A binder for this site on Enhancer of translation termination 1 (ETT1) from Yarrowia lipolytica had to cover a largely helical surface on which valine and leucine side chains lay among carboxylates, lysines and asparagines. The chemical problem was to bury the nonpolar groups without leaving their polar neighbors deprived of both water and partners. All structures and binding outcomes described here were computed, and none was tested experimentally.

Target sequence: MAKRPLGLNKANKSKKKKLDSAEKAEKAVAKEISPENDESAEPAPALTLDADEEDDMGQLESLYKNWTSSERDSPRILHGVVHECDSLLQKAKGEGLPARFHEIYAASLLDLAEFADKKKPVKKKKVKSDDVAPETSDMFVDAALERVETGLEQYPEDAGLLFVKSRALKQDIDEKMSAVSKEERKETAKKMISQLNKILEVFKLAQKHASTVTPAQLDVVEELIELSGALESVVKQSDISETTLVACEKFYNEILASEKDENTVKKAHRGVGTCKMIVADSLLDLLDDDDEDNDDTVELAKKNLKAAIEHFQKSETDEDGEFMVTLAETMIQYGNLFETESDDQKKWYGEAVKRLRQAQRLGVGKYDEMILELEDD

The starting design was a helical minibinder of 98 residues, which met the target mainly through its second helix. Each trial modified the template, meaning the best design up to that point.

Starting sequence: SKERIQELMFKLMKLLERIAQLAEKIEELAKEGDPETVRELHFKISELEMRLYLLAYWIMNLQQHGSPEEVEELEQEIERLEDEIQKLEEELEQLSKE

Co-folded model of the target and the binder:
Amino acid sequence: MAKRPLGLNKANKSKKKKLDSAEKAEKAVAKEISPENDESAEPAPALTLDADEEDDMGQLESLYKNWTSSERDSPRILHGVVHECDSLLQKAKGEGLPARFHEIYAASLLDLAEFADKKKPVKKKKVKSDDVAPETSDMFVDAALERVETGLEQYPEDAGLLFVKSRALKQDIDEKMSAVSKEERKETAKKMISQLNKILEVFKLAQKHASTVTPAQLDVVEELIELSGALESVVKQSDISETTLVACEKFYNEILASEKDENTVKKAHRGVGTCKMIVADSLLDLLDDDDEDNDDTVELAKKNLKAAIEHFQKSETDEDGEFMVTLAETMIQYGNLFETESDDQKKWYGEAVKRLRQAQRLGVGKYDEMILELEDD
Amino acid sequence: SKERIQELMFKLMKLLERIAQLAEKIEELAKEGDPETVRELHFKISELEMRLYLLAYWIMNLQQHGSPEEVEELEQEIERLEDEIQKLEEELEQLSKE
Repeated sequence: MAKRPLGLNKANKSKKKKLDSAEKAEKAVAKEISPENDESAEPAPALTLDADEEDDMGQLESLYKNWTSSERDSPRILHGVVHECDSLLQKAKGEGLPARFHEIYAASLLDLAEFADKKKPVKKKKVKSDDVAPETSDMFVDAALERVETGLEQYPEDAGLLFVKSRALKQDIDEKMSAVSKEERKETAKKMISQLNKILEVFKLAQKHASTVTPAQLDVVEELIELSGALESVVKQSDISETTLVACEKFYNEILASEKDENTVKKAHRGVGTCKMIVADSLLDLLDDDDEDNDDTVELAKKNLKAAIEHFQKSETDEDGEFMVTLAETMIQYGNLFETESDDQKKWYGEAVKRLRQAQRLGVGKYDEMILELEDD
Repeated sequence: SKERIQELMFKLMKLLERIAQLAEKIEELAKEGDPETVRELHFKISELEMRLYLLAYWIMNLQQHGSPEEVEELEQEIERLEDEIQKLEEELEQLSKE
């Protein structure tokens, strides 16, 4: 069985450098105390139209909607939301605020963390009563967790708060991992792996109380899978008895059985397909160039790649070029497991080429050289 | 040892064959059975299958680095999964009589 080193995944990762995204977020955060906020983002019309002082939550909802409806690349809108939250908190002295207030406040703090500097404090900064606002991403996440817990003390079954809690807990692991020394990384990662399923249980509890889940809310589950893989790569060993991957795949299948919304169902299919692809990748990574290859391992990988392709195809749309590339990459990996120039290999390379061409027409990537290689045999 | 690992992989592949047979039986039951019962059976099958795939990964990993303790842990996990599969087979057999 011949494998071709078509490093499509590696090439795409190189072109989408995370460093460029991190630099953009850091620049935005470094200027958050600046008084020259983006003036085009100011909610002046909403302020002039909101004459009802008894509708403080309505005003907050309007400010938050400006953020959620935007490109989400300007933290100045979020600063406005948090400022309004601070004002309402001061006015009410912490009494009588609805669950939705705590949800918006915590969610806005979490969103601000993505624009904040990443710093490695020796100890977390002590928040003083007189003026200390969060400055680093970990401080924003800590503030969000504190806000969520304050809300849950009054509203222990609120779905919105529980959804935000699951986001905050996942993001807290990211912050803890970025803050540890190289010497402590492996031991810290072991501890964090053991907490991933607990975060999924918080998410499932939120979904139970909401009776539904949106595609955007499912992003946390995808992030748990990615975080699990990142933590396991640090540890170099996984827990044998049960993993986050198993728990997440099970949850996606539960969504497929219970949910009716087309976009949520498609997101769940992509989730299952991703889980299958991760298993196949893991199995194939064990196949060194050593000629003692294991036909059973290859057959298990093929079964998982085929299952992944089937789920991905159920979630395909004509508008998502990034996903077409993901599906094409999976088809190429599957095709690589067939004999060179076999009818099956040609079939799956042909299916991949269709998606790569369509992704290019949508403006996603350039694959002319890859297409040429796939069609050359 | 290498022989123990090969025996584990063989046993795992047999368990996956039993899973495939269960999936076929569930598809037959889905034509006439209670939708909620069929859904629960699909969940159990999917979870067991994924756990078996991850165990296959760890069995192959141990060929290079395994200690006797790690091999014993895998043996225990495979036996536990076999028991779960057997219970599911008995559950399906009971449902087929009804």

Trial 1 combined Q6R, in the binder's first helix, with Q64Y, in the loop after its second. In terms of predicted binding, Q6R/Q64Y was a slight improvement over the starting design. Neither glutamine had a stable contact with the target, nor did the new R6, while Y64 grazed target D288 and D291. An added positive charge may have suited this acidic region, but the effects of the substitutions could not be separated. Both entered the template.

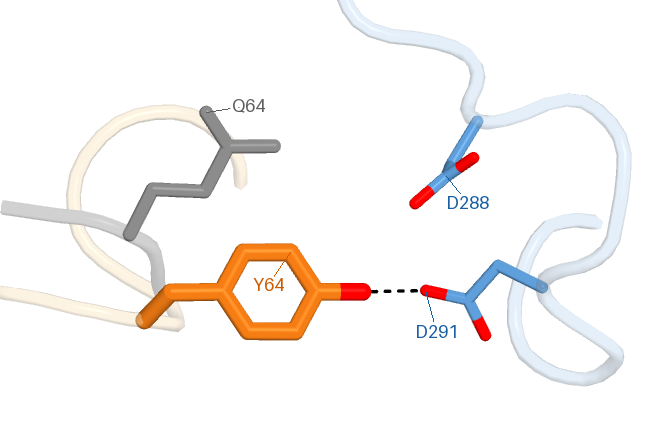
Q64Y is shown beside target D288 and D291, with the old side chain in gray, the new one in orange and target residues in blue. Dashes in these pictures mark polar contacts in a single prediction; some don't hold up in repeat predictions, and the text doesn't count them.

Trial 2 placed valine at the same loop position. Modelled binding of the target after Y64V remained comparable. The light contact with target D288 and D291 disappeared, and among other shifts binder L16 came against target L300 while binder N61 left target L286. The tyrosine ring therefore seemed dispensable in this setting, although the template kept Y64.

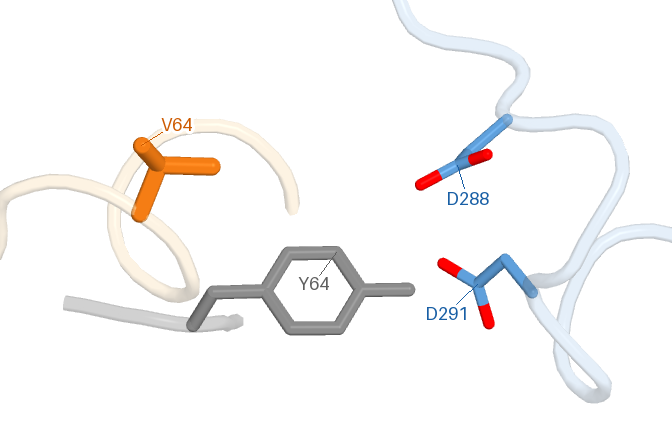
Y64V is shown with target D288 and D291.

Trial 3 introduced W58K in the second helix. With this substitution present, the binder's hold on the target was expected to tighten slightly. The tryptophan had rested on target S238 and I240, whereas the lysine lay against target E242 and formed a salt bridge with it. Pairing with the carboxylate apparently more than repaid the loss of aromatic surface, and K58 was carried forward.

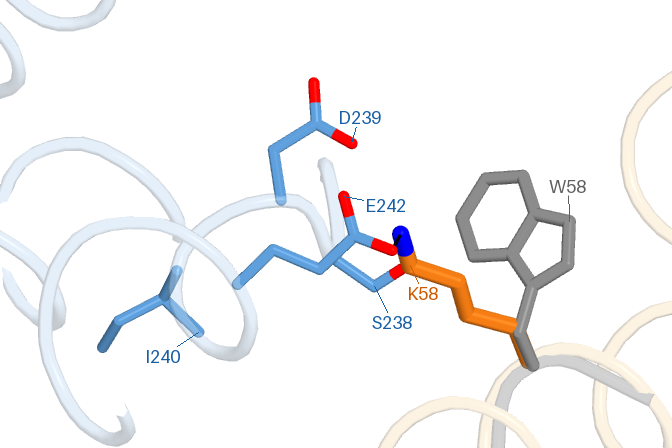
W58K is shown with target S238, D239, I240 and E242.

Trial 4 tested M60N, near the end of the second helix, and the prediction amounted to a setback. The methionine had only brushed target L286, N294 and T297. The asparagine packed against L286 and made a hydrogen bond to T297, while neighboring binder N61 lost its own contact with L286. An amide gives up favorable interactions with water when it is buried, and the new bond may not have covered that cost. The substitution was dropped.

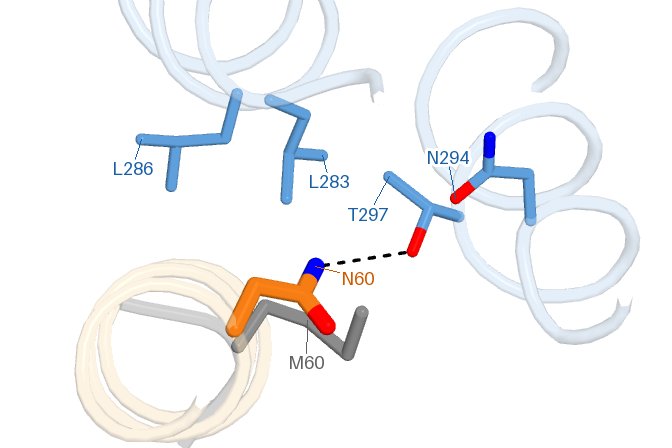
M60N is shown with target L283, L286, N294 and T297.

Trial 5 put leucine at the same position. By the model's reckoning, the M60L variant was a stronger binder than the template. The methionine's glancing contacts gave way to packing against target T297. Leucine is less flexible than methionine and, unlike asparagine, is nonpolar and well suited to a helix, so the position appeared to favor a compact hydrocarbon over a hydrogen-bonding group. L60 joined the template.

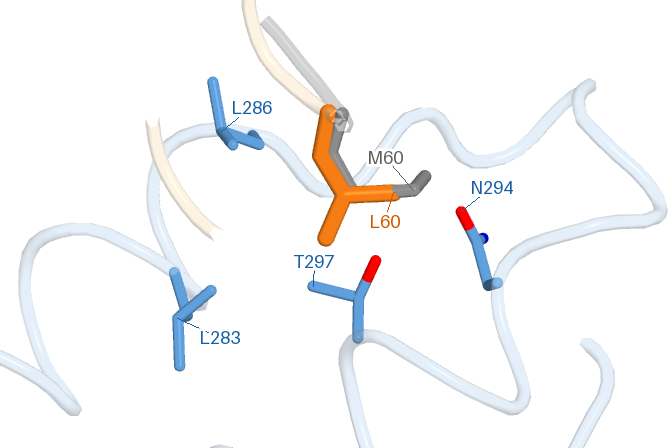
M60L is shown with target L283, L286, N294 and T297.

Trial 6 made the substitution E47V in the second helix. With E47V, computed binding came out weaker than for the template. Both side chains lay against target V246 and K250, but only the glutamate could form a salt bridge with K250. Loss of that pair was the simplest explanation, although a bridge that had by then formed between binder R6 and target D293 also disappeared. E47 was retained.

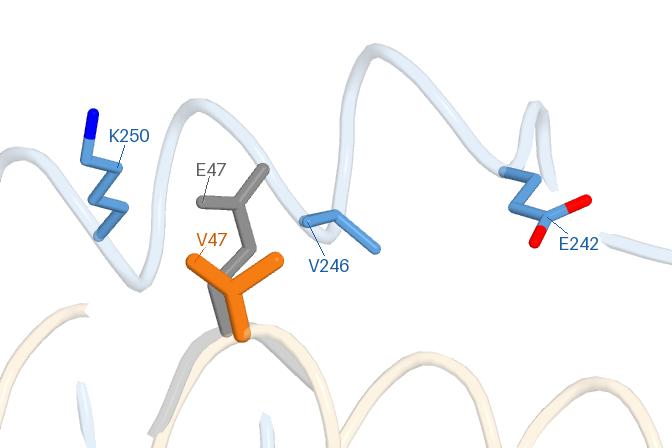
E47V is shown with target E242, V246 and K250.

Trial 7 removed the hydroxyl from the adjacent binder residue. For predicted binding, S46A was neither a gain nor a loss relative to the template. Alanine, like serine in the template, made only marginal contact with target E249 and N253. The hydroxyl thus seemed to contribute little, even though it had formed a hydrogen bond with N253 in the starting model. The template was unchanged.

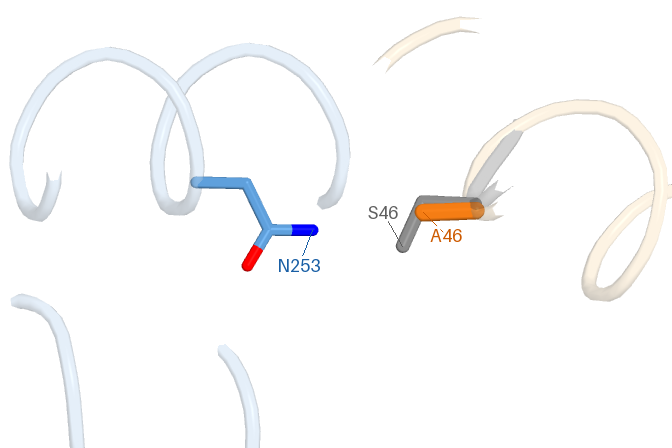
S46A is shown with target N253.

Trial 8 installed a much larger side chain at that position. After S46Y, modelled binding stayed at about the same level. The tyrosine packed against target N253, which the serine had scarcely reached, but the salt bridges from binder E47 to target K250 and from binder R6 to target D293 were lost. Local gains and disturbances elsewhere may have cancelled, and the variant was set aside.

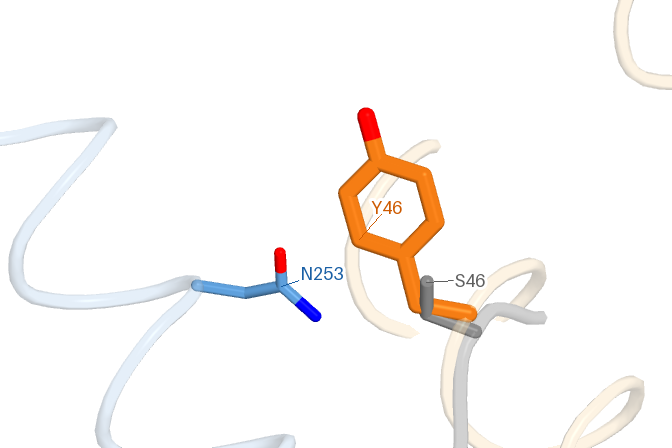
S46Y is shown with target N253.

Trial 9 examined S46V. With valine in place, the binder's hold was predicted to tighten. V46 also packed against target N253, but the salt bridges lost with tyrosine survived, and binder L54 gained contact with target I240. Taken together, the variants at this position suggested a requirement for size, with serine and alanine too short to pack and tyrosine large enough to disturb its surroundings. V46 was adopted.

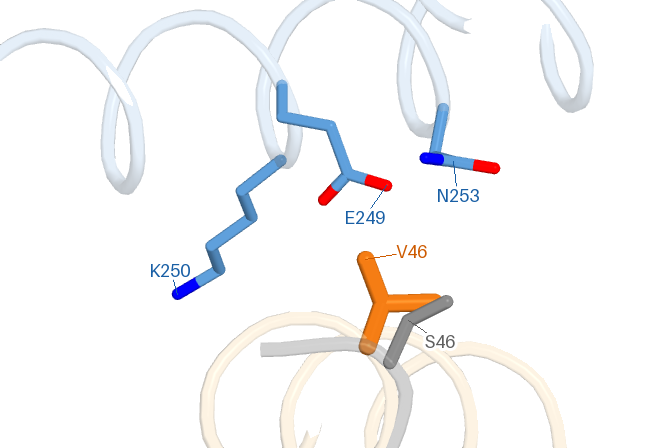
S46V is shown with target E249, K250 and N253.

Trial 10 moved a turn earlier in the second helix with F43L, which was computed to be a neutral change. The phenylalanine had covered target N253, E254 and A257, and the leucine kept N253 and E254 but fell short of A257. Salt bridges appeared from binder R51 to target E242 and from binder K58 to target D239, without a net benefit. The template kept F43.

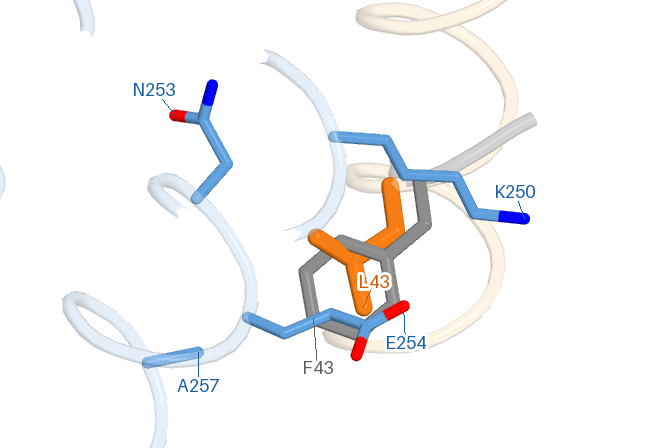
F43L is shown with target K250, N253, E254 and A257.

Trial 11 tried isoleucine at the same position. The model rated the F43I variant about as good a binder as the template. Isoleucine likewise held target N253 and E254 and gave up A257, and it also reached target K250. The aliphatic variants together implied that a sizable nonpolar group sufficed here, with no need for an aromatic ring. F43 again remained.

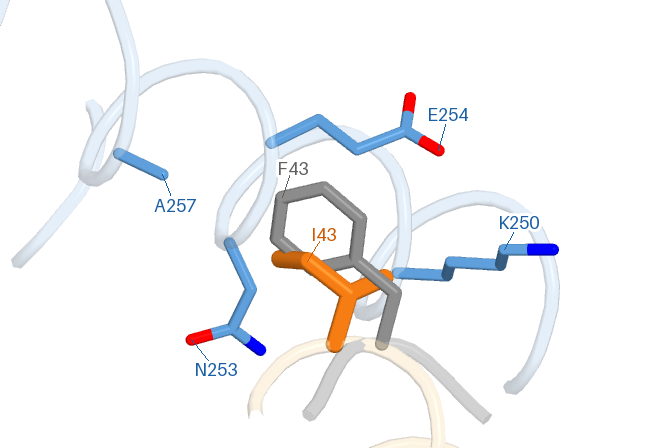
F43I is shown with target K250, N253, E254 and A257.

Trial 12 introduced Y57I in the later part of the second helix, and predicted binding came out stronger than for the template. The tyrosine had lain against target S282, L283 and L286. The isoleucine kept S282 and L283 and added V279, while binder L60 took up the packing against target L286. A smaller, branched hydrocarbon probably fitted this mostly nonpolar stretch of helix more closely than a phenol did. I57 was carried forward.

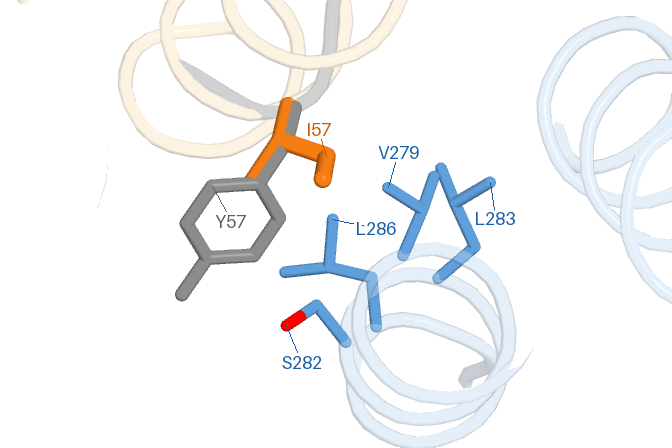
Y57I is shown with target V279, S282, L283 and L286.

Trial 13 paired M9R, in the first helix, with M50W, in the middle of the second. In terms of modelled binding, M9R/M50W was a large step backward from the template. Binder position 9 exchanged packing against target D296 for salt bridges with D291 and D293 and a hydrogen bond to the D293 backbone. W50 kept the methionine's contacts with target V246, E249, C275 and V279 and added L245 and K276. These richer contacts did not explain the result. The rigid indole may have crowded the center of the interface, since binder V46 lost target N253 and binder E47 lost its packing against target V246, but neither substitution was tested alone. Both were discarded.

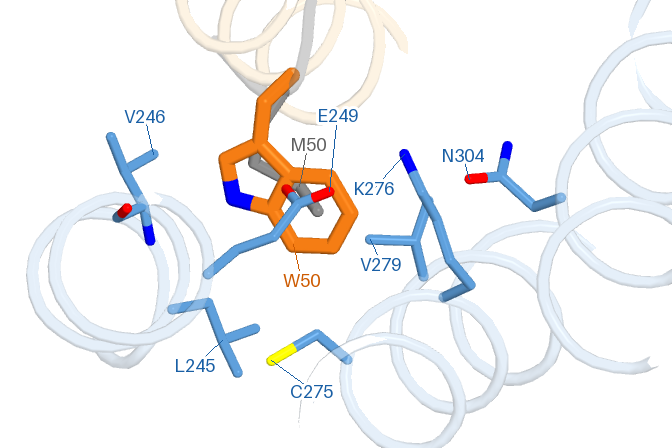
M50W is shown with target L245, V246, E249, C275, K276 and V279.

Trial 14 tested I57W in the second helix. With tryptophan present, the binder's hold was expected to loosen. W57 touched target S238, S282, L283 and L286 and made a hydrogen bond to the S282 backbone, but it no longer met V279. Binder L60 was also separated from target L286, and binder Y64 lost a hydrogen bond to target D291. As with tyrosine, an aromatic ring here seemed to miss V279 and take up space that L60 could otherwise use. The template kept I57.

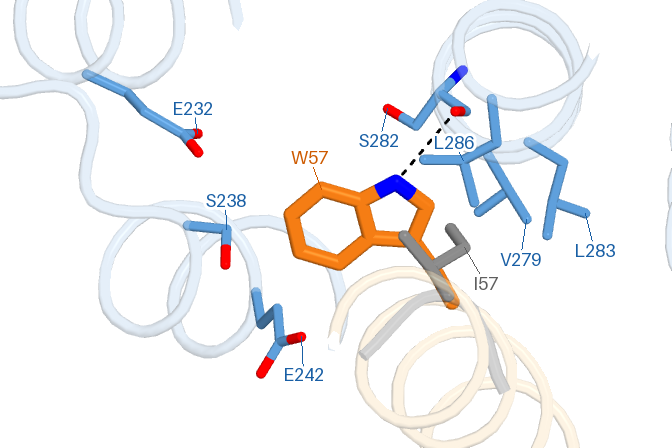
I57W is shown with target S238, V279, S282, L283 and L286.

The best design overall came from trial 12 and carried Q6R/S46V/Y57I/W58K/M60L/Q64Y. It was predicted to bind far better than the starting design, and its interface was modelled with confidence.

Final sequence: SKERIRELMFKLMKLLERIAQLAEKIEELAKEGDPETVRELHFKIVELEMRLYLLAIKILNLQYHGSPEEVEELEQEIERLEDEIQKLEEELEQLSKE

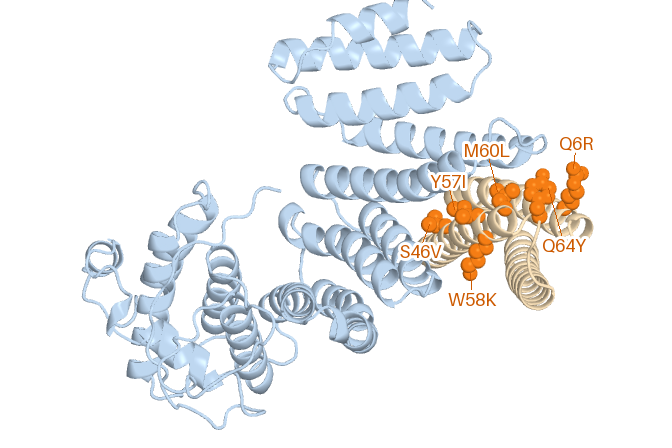
The final complex is shown with the target in pale blue, the binder in pale orange and the side chains that differ from the start as orange spheres.

The predictions favored a binder whose second helix laid closely fitting nonpolar side chains along the target's helices. At the center, binder M50 met target V246, E249, C275 and V279, and binder Y53, which was never varied, covered target V279, L300 and N304. The clearest gains came from compact aliphatic residues on either side: V46 against target N253, I57 against target V279, S282 and L283, and L60 against target L286 and T297. Binder position 43 accepted phenylalanine, leucine or isoleucine, and loop position 64 accepted tyrosine or valine.

Around this core, the models favored complementary charges, with binder E47 paired to target K250 and, for a smaller benefit, binder K58 paired to target E242. Binder R6 and E49 also bridged to target D293 and K276, respectively, although their contributions were not isolated. The changes to avoid were asparagine at binder position 60, an aromatic ring at 57, valine in place of the glutamate at 47, and the M9R/M50W combination. Added hydrogen bonds, salt bridges or bulk did not reliably improve predicted binding, which appeared to depend more on each side chain filling its space without displacing its neighbors.